Side-chain substitutions in a minibinder against the MrpR N-terminal core-binding domain

The site considered here sets a mixed chemical problem. Greasy target side chains (Leu41, Ile83, Pro85, Ile88) lie close to polar ones (Asn40, Thr42, Asn82) and to an acidic stretch containing Asp90 and Glu92, with Trp93 at its edge. A binder must bury the first group without leaving the others unpaired. The target is the MrpR N-terminal core-binding domain-containing protein from Bacillaceae, and the binder is a 90-residue helical minibinder.

Target sequence: MYNETIKKKYLNNNKNALEKLFSLSSHYEEMYKTDLCDFNLTQFKIFISETRNKSKEDLFATVDSINDYVDWSIREGIKKSNINPLAILDEEWMDDFF

Starting binder sequence: SEQARYVALYHQFLGLAIKAKNAKTEGEKNAYLAEAKKILAGSDLSDDIKEMVVLLVKNAKKYTEKELRKTLAQIMALVPGMKEPFAALQ

Co-folded model of the target and the binder:
């Protein structure tokens, strides 16, 4: 797991089943040499498409899980920038995954 | 200077976002968005920054003018070397 200590800190403060998300993201984090919280919009697109969401509801849940982690990372001062790129998306952008 | 060039782009995009927010019709909003896309196409901004600017202008009505200024400054801070100049604009 990329940045295992930081992710364990997040999981200890958020008792959701986000460990599955970090298992999925780990390959891309190692490829990009970048924590999930610091992905740019292109890297998020590739990662989200590979989570193979079967419905819009599943897609929104996946994006919400990522948003939660990224927003937490901003609040904790962990993220290198203070903007969450996923926060400015609209539904039209998300339709591209289907 | 390079910093001055990116600050000028910031003000151009901010002006277009505010105009798009205040547009009375979808046609007017889309004209301001098209103008922003033209300026972006001639710029050296990364594709990711370009897409974020487009989304901000497209959806400008969702934001207050203060939120537009802050969010656009955060986007422009992603330009390599521009973090500190744009931190002052947030």
């Amino acid at each position: 797991m990329y940045n295992e200590t930081i992710k364990k800190k997040y999981l200890n403060n958020n008792k959701n089943a986000l460990e599955k998300l970090f298992s999925l993201s780990s390959h891309y984090e190692e490829m990009y040499k970048t924590d999930l919280c610091d992905f740019n919009l292109t890297q998020f697109k590739i990662f989200i498409s590979e989570t193979r969401n079967k419905s819009k509801e599943d897609l929104f849940a996946t994006v919400d899980s990522i948003n939660d982690y990224v927003d937490w990372s901003i609040r904790e001062g962990i993220k290198k920038s203070n903007i969450n790129p996923l926060a400015i998306l609209d539904e039209e952008w998300m339709d591209d995954f289907f | 200077s390079e910093q001055a060039r990116y600050v000028a782009l910031y003000h151009q995009f901010l002006g277009l976002a505010i105009k798009a927010k205040n547009a009375k019709t979808e046609g007017e909003k889309n004209a301001y968005l098209a103008e922003a896309k033209k300026i972006l196409a001639g710029s050296d901004l990364s594709d990711d920054i370009k897409e974020m600017v487009v989304l901000l202008v497209k959806n400008a009505k969702k934001y207050t003018e203060k939120e537009l200024r802050k969010t656009l400054a955060q986007i422009m801070a992603l330009v390599p070397g521009m973090k500190e100049p744009f931190a002052a604009l947030q």

All structures and outcomes below were computed by a prediction model, not measured, and may not reflect real binding. At each step, substitutions were made on the best design so far, the baseline, and were carried forward only if the variant was predicted to be better.

In the starting model, binder helix 3 supplied Asp48, Glu51, Met52, Leu55, Lys58 and Asn59, while helix 4 supplied Gln74, Ile75 and Leu78. Lys83, on helix 5, hydrogen-bonded to the backbone of target Lys80.

Step 1 tested D48V + M52Y + Q74T. In terms of binding, the set was predicted to be a large step backward from the baseline. Binder Asp48 had hydrogen-bonded to target Asn40 and Thr42, Met52 had packed against Pro85 and Ile88, and Gln74 had covered Asn82 and Ile83. The variant had no reliably predicted placement on the target. Valine cannot replace the hydrogen bonds of Asp48, which may have contributed.

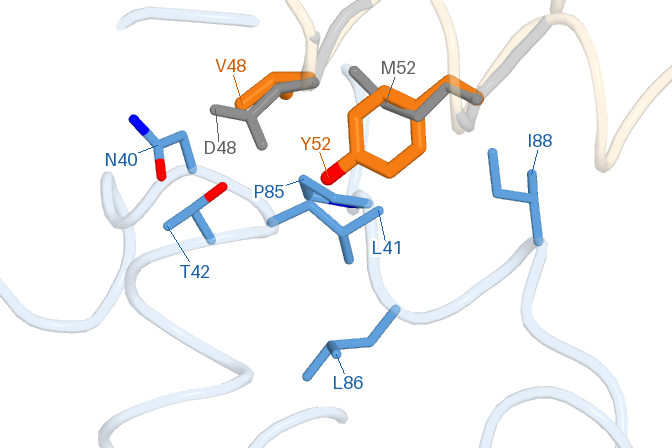
Close-up of D48V and M52Y laid onto the earlier pose, with old side chains gray, new ones orange and target residues, including Asn40, Thr42, Pro85 and Ile88, blue. Throughout, dashed lines are the polar contacts of just the one model drawn; the description keeps to bonds found in a majority of the models.

Step 2 tested D48S + E51L + L78A. This variant of the binder was predicted to lose a great deal of affinity. Binder Glu51 had packed on target Leu41, paired with the charge of Lys45 and hydrogen-bonded to Trp93; Leu78 had packed on Ile83. The model could not settle on a bound arrangement. Leucine at 51 offers no charge for Lys45, and alanine at 78 is smaller, so both changes plausibly cost something.

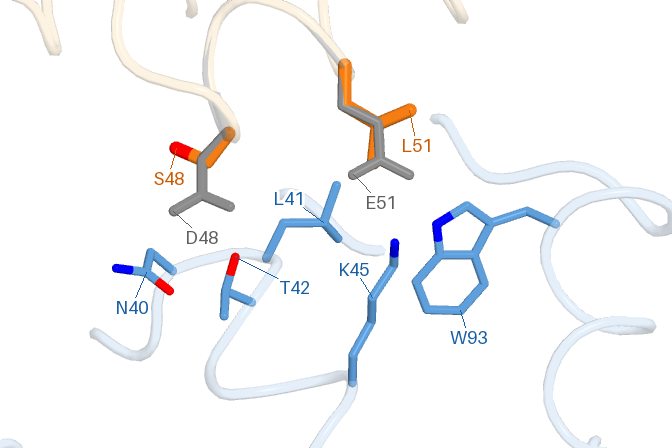
Close-up of D48S and E51L laid onto the earlier pose, with target Asn40, Leu41, Thr42, Lys45 and Trp93.

Step 3 tested D48N + M52V + T71M. On the target: probable impairment, and a large one by prediction. Asparagine is close in size to aspartate but uncharged, and valine is shorter than the methionine that had reached Pro85 and Ile88. Thr71, on binder helix 4, had only grazed Ile83 and Ile88. With no dependable pose, the three effects could not be separated; the lost charge at 48 is one possible reason.

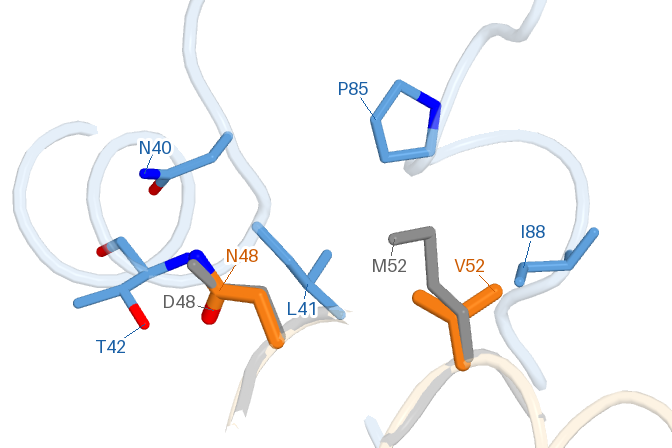
Close-up of D48N and M52V laid onto the earlier pose, with target Asn40, Leu41, Thr42, Pro85 and Ile88.

Step 4 tested N59G + Q74M. In terms of binding, the pair was predicted to be a step backward from the baseline. Met74 still packed on target Asn82 and Ile83, as Gln74 had. At the other site, Asn59 had hydrogen-bonded to and packed on Asp90, whereas Gly59 made no lasting contact. Glycine has no side chain to offer Asp90, which probably mattered, although the two substitutions were not tested apart.

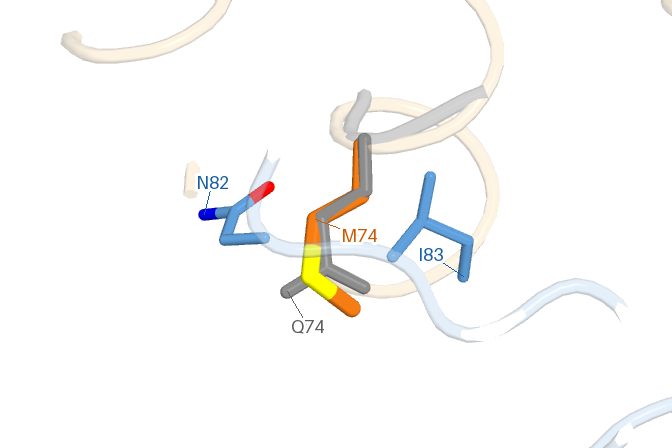
Close-up of Q74M with target Asn82 and Ile83.

Step 5 tested E51K + K58L + N59Y, all on helix 3. The variant was predicted to lose much of its affinity. Binder Lys58 had formed salt bridges with target Asp90 and Glu92, beside the Asn59 contact with Asp90. None of these contacts could be traced in the variant, whose placement was uncertain. Charge offers a likely reason: Lys51 would face target Lys45 with a like charge, and Leu58 cannot pair with the acids.

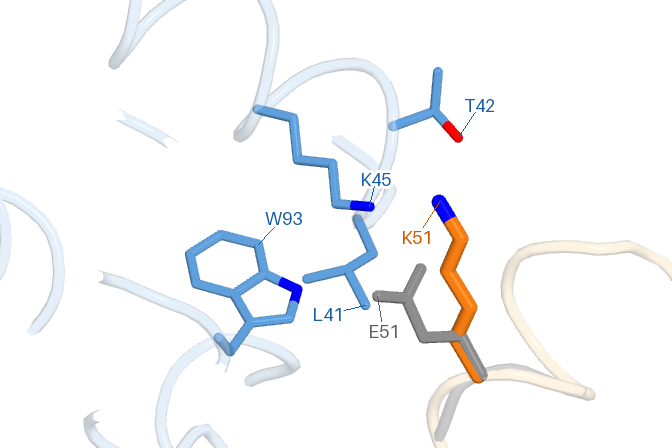
Close-up of E51K laid onto the earlier pose, with target Leu41, Thr42, Lys45 and Trp93.

Step 6 tested Q74R + L78P. On the target: probable impairment, again predicted to be large. Arg74 kept the packing on Asn82 and Ile83, but Pro78 lost the Ile83 contact and merely grazed Ser81. Binder Asp48 also exchanged its hydrogen bonds to Asn40 and Thr42 for one to the backbone of Leu41. Proline is poorly suited to the middle of a helix, so a disturbed helix 4 is a reasonable inference.

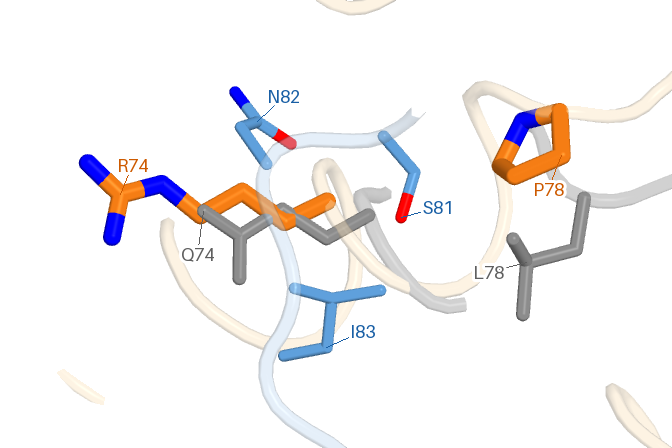
Close-up of Q74R and L78P with target Ser81, Asn82 and Ile83.

Step 7 tested D48S + M52F. In terms of binding, this was predicted to be a long step backward from the baseline. Serine is polar but shorter than aspartate and uncharged; phenylalanine is bulkier and more rigid than the methionine facing target Pro85 and Ile88. The complex was not placed with confidence, so the blame cannot be divided, but a poor fit of the ring is possible.

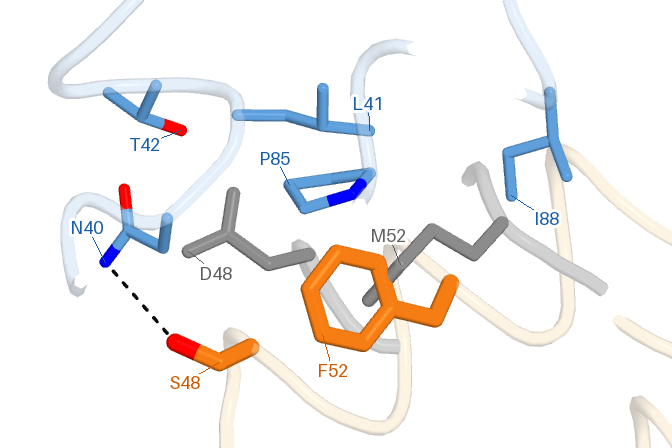
Close-up of D48S and M52F with target Asn40, Leu41, Thr42, Pro85 and Ile88.

Step 8 tested D48I + E51R + K58H. The variant was predicted to lose affinity heavily. It altered three charged binder positions at once: those facing target Asn40 and Thr42, Lys45 and Trp93, and Asp90 and Glu92. No trustworthy pose emerged. Removing the acid at 48, placing arginine near Lys45 and weakening the positive charge at 58 would all be expected to disturb the electrostatic match.

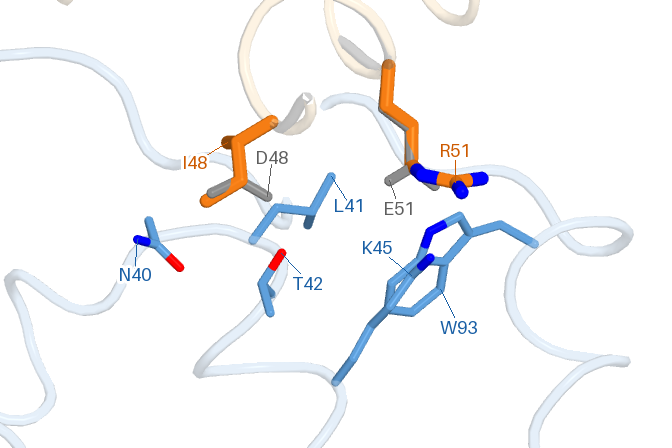
Close-up of D48I and E51R laid onto the earlier pose, with target Asn40, Leu41, Thr42, Lys45 and Trp93.

Step 9 tested M52L + N59D. On the target: probable impairment, with a large predicted loss. Leucine is still greasy, but it is branched where methionine is long and flexible. Asp59 would sit where Asn59 had met target Asp90, and two acids side by side should repel. The predicted placement was too uncertain to show which change weighed more.

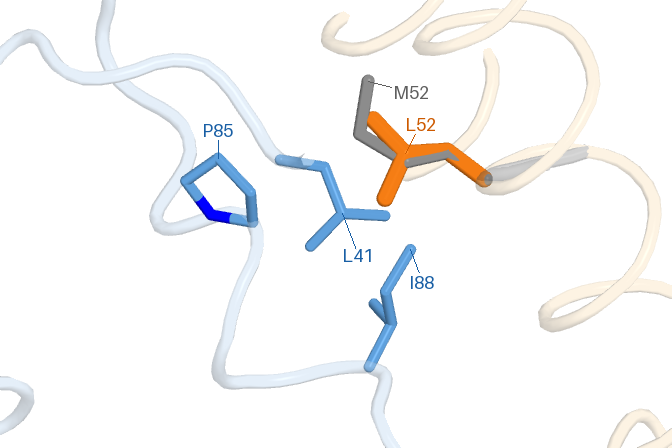
Close-up of M52L laid onto the earlier pose, with target Leu41, Pro85 and Ile88.

Step 10 tested L55I + N59Y + Q74D. In terms of binding, the set was predicted to be far behind the baseline. Binder Leu55 had packed on target Ile88, and isoleucine has the same size but a different shape. Tyr59 would bring a large ring to the place where the smaller Asn59 had met Asp90, a possible source of crowding. The bound pose was lost, leaving the part played by Asp74 unresolved.

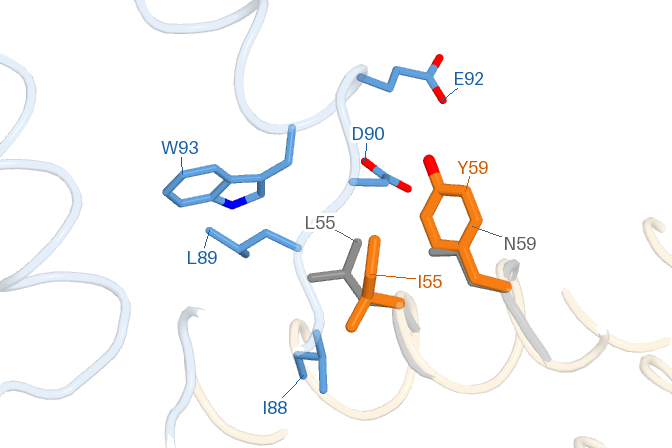
Close-up of L55I and N59Y laid onto the earlier pose, with target Ile88, Leu89, Asp90, Glu92 and Trp93.

Step 11 tested K62H + L78Y. The variant was predicted to lose affinity by a wide margin. Binder Lys62, on helix 3, had only brushed target Asp90, while Leu78 had packed on Ile83. Tyrosine is much larger than leucine and may not fit there, but no dependable pose was available to confirm it.

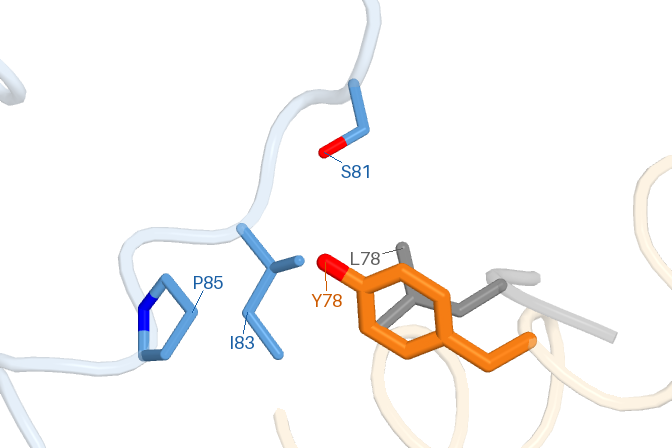
Close-up of L78Y with target Ser81, Ile83 and Pro85.

Step 12 tested Y63I + Q74N + I75M. On the target: probable impairment, predicted to be clear but not among the most severe. Asn74 kept its packing and added a hydrogen bond to the backbone of target Asn82, and Met75 reached Ile88 as well as Ile83. Ile63, in a binder loop, lost the slight touch that Tyr63 had made on Ala87 and Ile88. These contacts do not explain the decline convincingly.

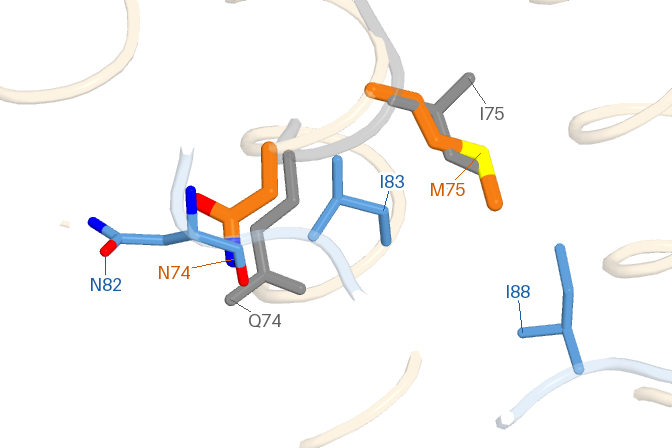
Close-up of Q74N and I75M with target Asn82, Ile83 and Ile88.

Step 13 tested Q74I + L78V, both on helix 4. In terms of binding, the pair was predicted to be a large step backward from the baseline. Both new side chains are greasy, yet no firm pose against target Asn82 and Ile83 remained. Valine is smaller than leucine and may fill the space beside Ile83 less well.

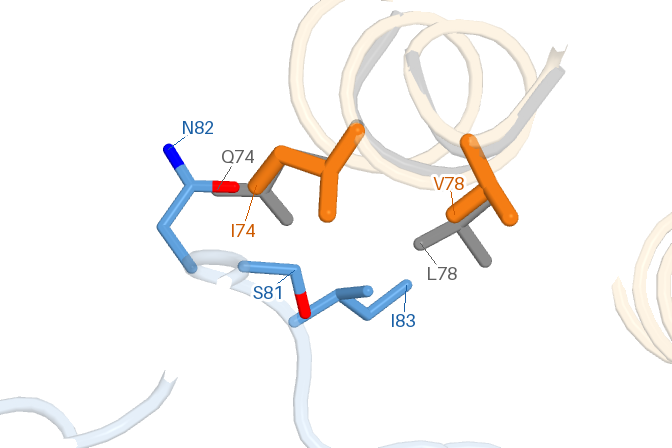
Close-up of Q74I and L78V laid onto the earlier pose, with target Ser81, Asn82 and Ile83.

Step 14 tested E51M + T71M + L78S. The variant was predicted to lose a large share of its affinity. Met51 could still cover target Leu41 but has no charge for Lys45, and Ser78 is small and polar where Leu78 had met Ile83. The binding mode was again unresolved; the poor match of serine to a greasy neighbor is a likely contributor.

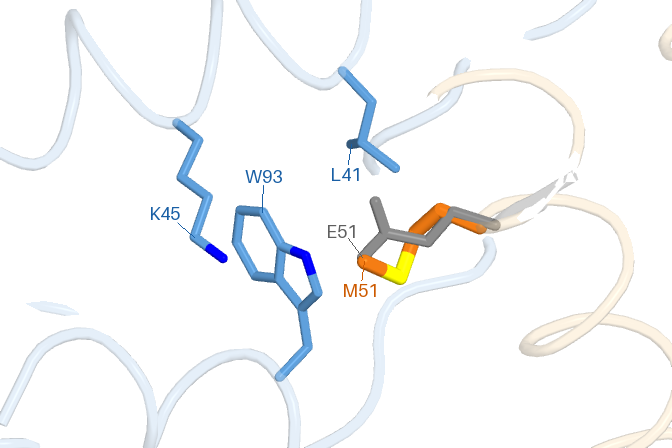
Close-up of E51M with target Leu41, Lys45 and Trp93.

Step 15 tested L55M + K58I + K83E. On the target: probable impairment, large by prediction. Ile58 cannot form the salt bridges that Lys58 had made with Asp90 and Glu92, and Glu83 reversed the charge of the lysine that had bonded to the backbone of Lys80. With no reliable pose, the lost charge pairing at 58 is only the simplest inference.

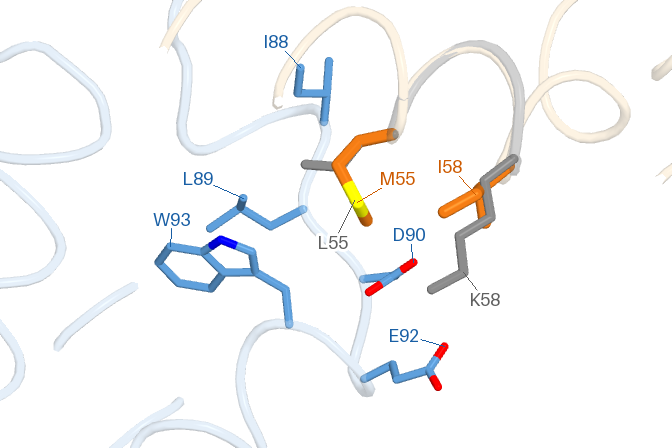
Close-up of L55M and K58I laid onto the earlier pose, with target Ile88, Leu89, Asp90, Glu92 and Trp93.

Step 16 tested Q74D + F86M. In terms of binding, the pair was predicted to be an improvement over the baseline, and both substitutions were carried forward. Asp74 packed on target Asn82 and Ile83 just as Gln74 had. Residue 86, on binder helix 5, made no lasting contact before or after. The contacts therefore do not explain the gain, and it cannot be assigned to either change.

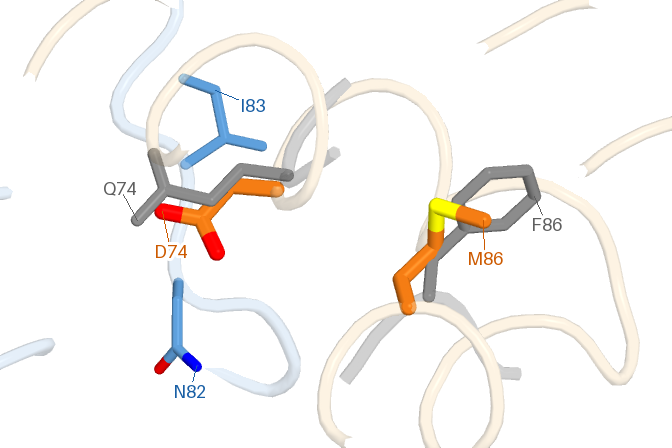
Close-up of Q74D and F86M with target Asn82 and Ile83.

Step 17 tested Q3K + A20V + N30K on the new baseline. The variant was predicted to gain affinity, and all three substitutions were kept. Residues 3 and 20 lie on helix 1 and residue 30 on helix 2, and none held a steady target contact before or after. The one recorded change was a loss, the salt bridge between binder Glu51 and target Lys45. The interface thus offers no reason for the gain.

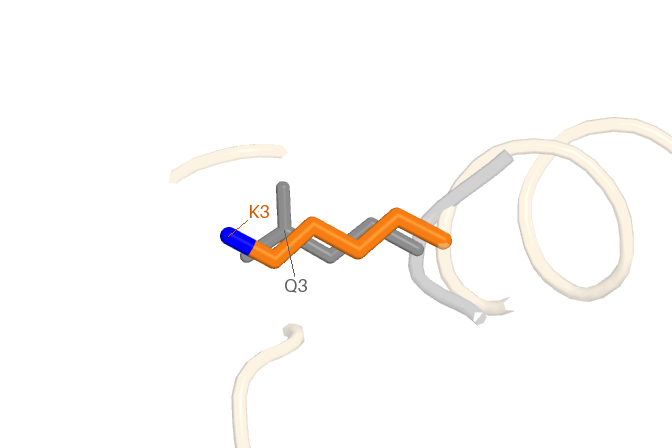
Close-up of Q3K, with no target residue close enough to be drawn.

Step 18 tested L56A + D74E. On the target: probable impairment, of plain size by prediction. Glu74 retained the packing on Asn82 and Ile83, and residue 56, on helix 3, touched the target in neither version. The contacts do not account for the loss; a smaller side chain at 56 might have weakened the binder's own packing.

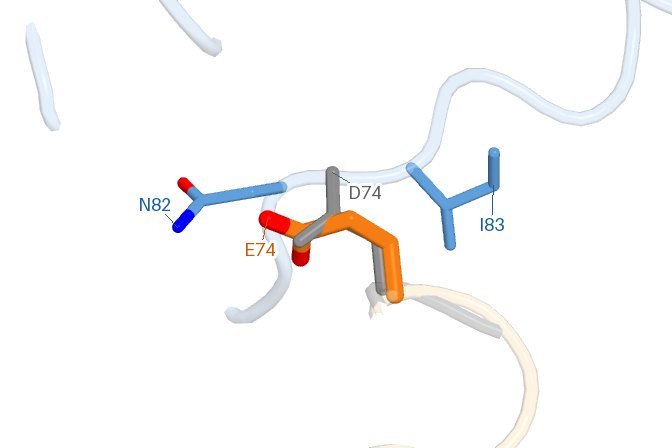
Close-up of D74E with target Asn82 and Ile83.

Step 19 tested L55M + D74S + L78I. In terms of binding, the set was predicted to be a large step backward from the baseline. Met55 packed on target Leu89 as well as Ile88, and Glu51 regained its salt bridge with Lys45. Against this, Ser74 lost Asn82, Ile78 only skimmed Ile83, Ile75 left Ile83, and Glu51 lost its hydrogen bond to Trp93. Weaker cover of Ile83 is a plausible reason.

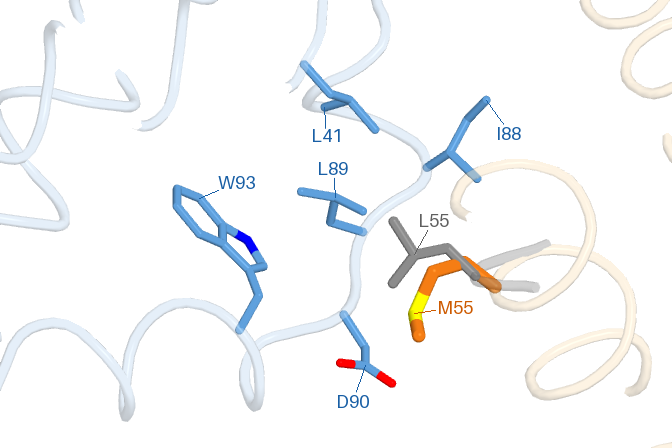
Close-up of L55M with target Leu41, Ile88, Leu89, Asp90 and Trp93.

The best design overall was therefore the baseline from step 17, which carried Q3K + A20V + N30K + Q74D + F86M and was predicted to be far better than the start.

Final binder sequence: SEKARYVALYHQFLGLAIKVKNAKTEGEKKAYLAEAKKILAGSDLSDDIKEMVVLLVKNAKKYTEKELRKTLADIMALVPGMKEPMAALQ

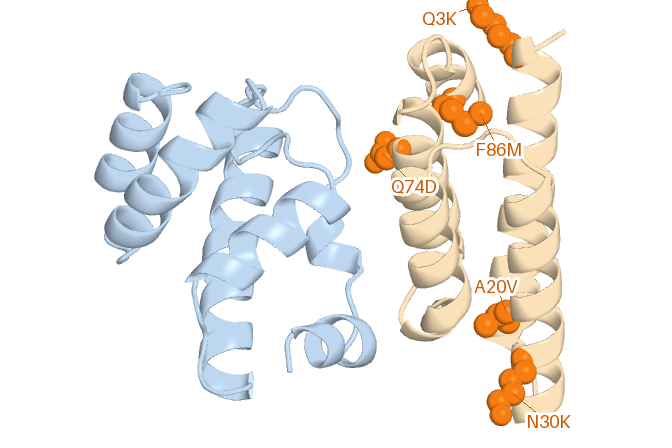
The whole final complex, with the target pale blue, the binder pale orange and the side chains that differ from the start shown as orange spheres.

Taken together, the predictions favor a binder that matches each part of this site in kind. On helix 3, they favor an acid at 48 for target Asn40 and Thr42, glutamate at 51 for Leu41 and Trp93, and lysine at 58 for Asp90 and Glu92. The Glu51 pairing with Lys45 appears dispensable, since it was absent from the best model. Asparagine is favored at 59 beside Asp90, over glycine, tyrosine or aspartate. Flexible methionine at 52 and leucine at 55 suit the greasy surface around Pro85 and Ile88. On helix 4, leucine at 78 is favored against Ile83; smaller, larger, polar and differently branched replacements all appeared in much weaker variants. Ile75 adds to that cover. Position 74 tolerated several side chains without losing contact, and aspartate belonged to the best design, though it also appeared in a failed combination. The predictions advise against removing or reversing the charges at 48, 51 and 58, and against proline at 78. Nearly all these substitutions were tested in groups, so the lessons for single positions remain tentative. The gains came with changes that left the direct contacts almost untouched, so residues away from the interface also deserve attention.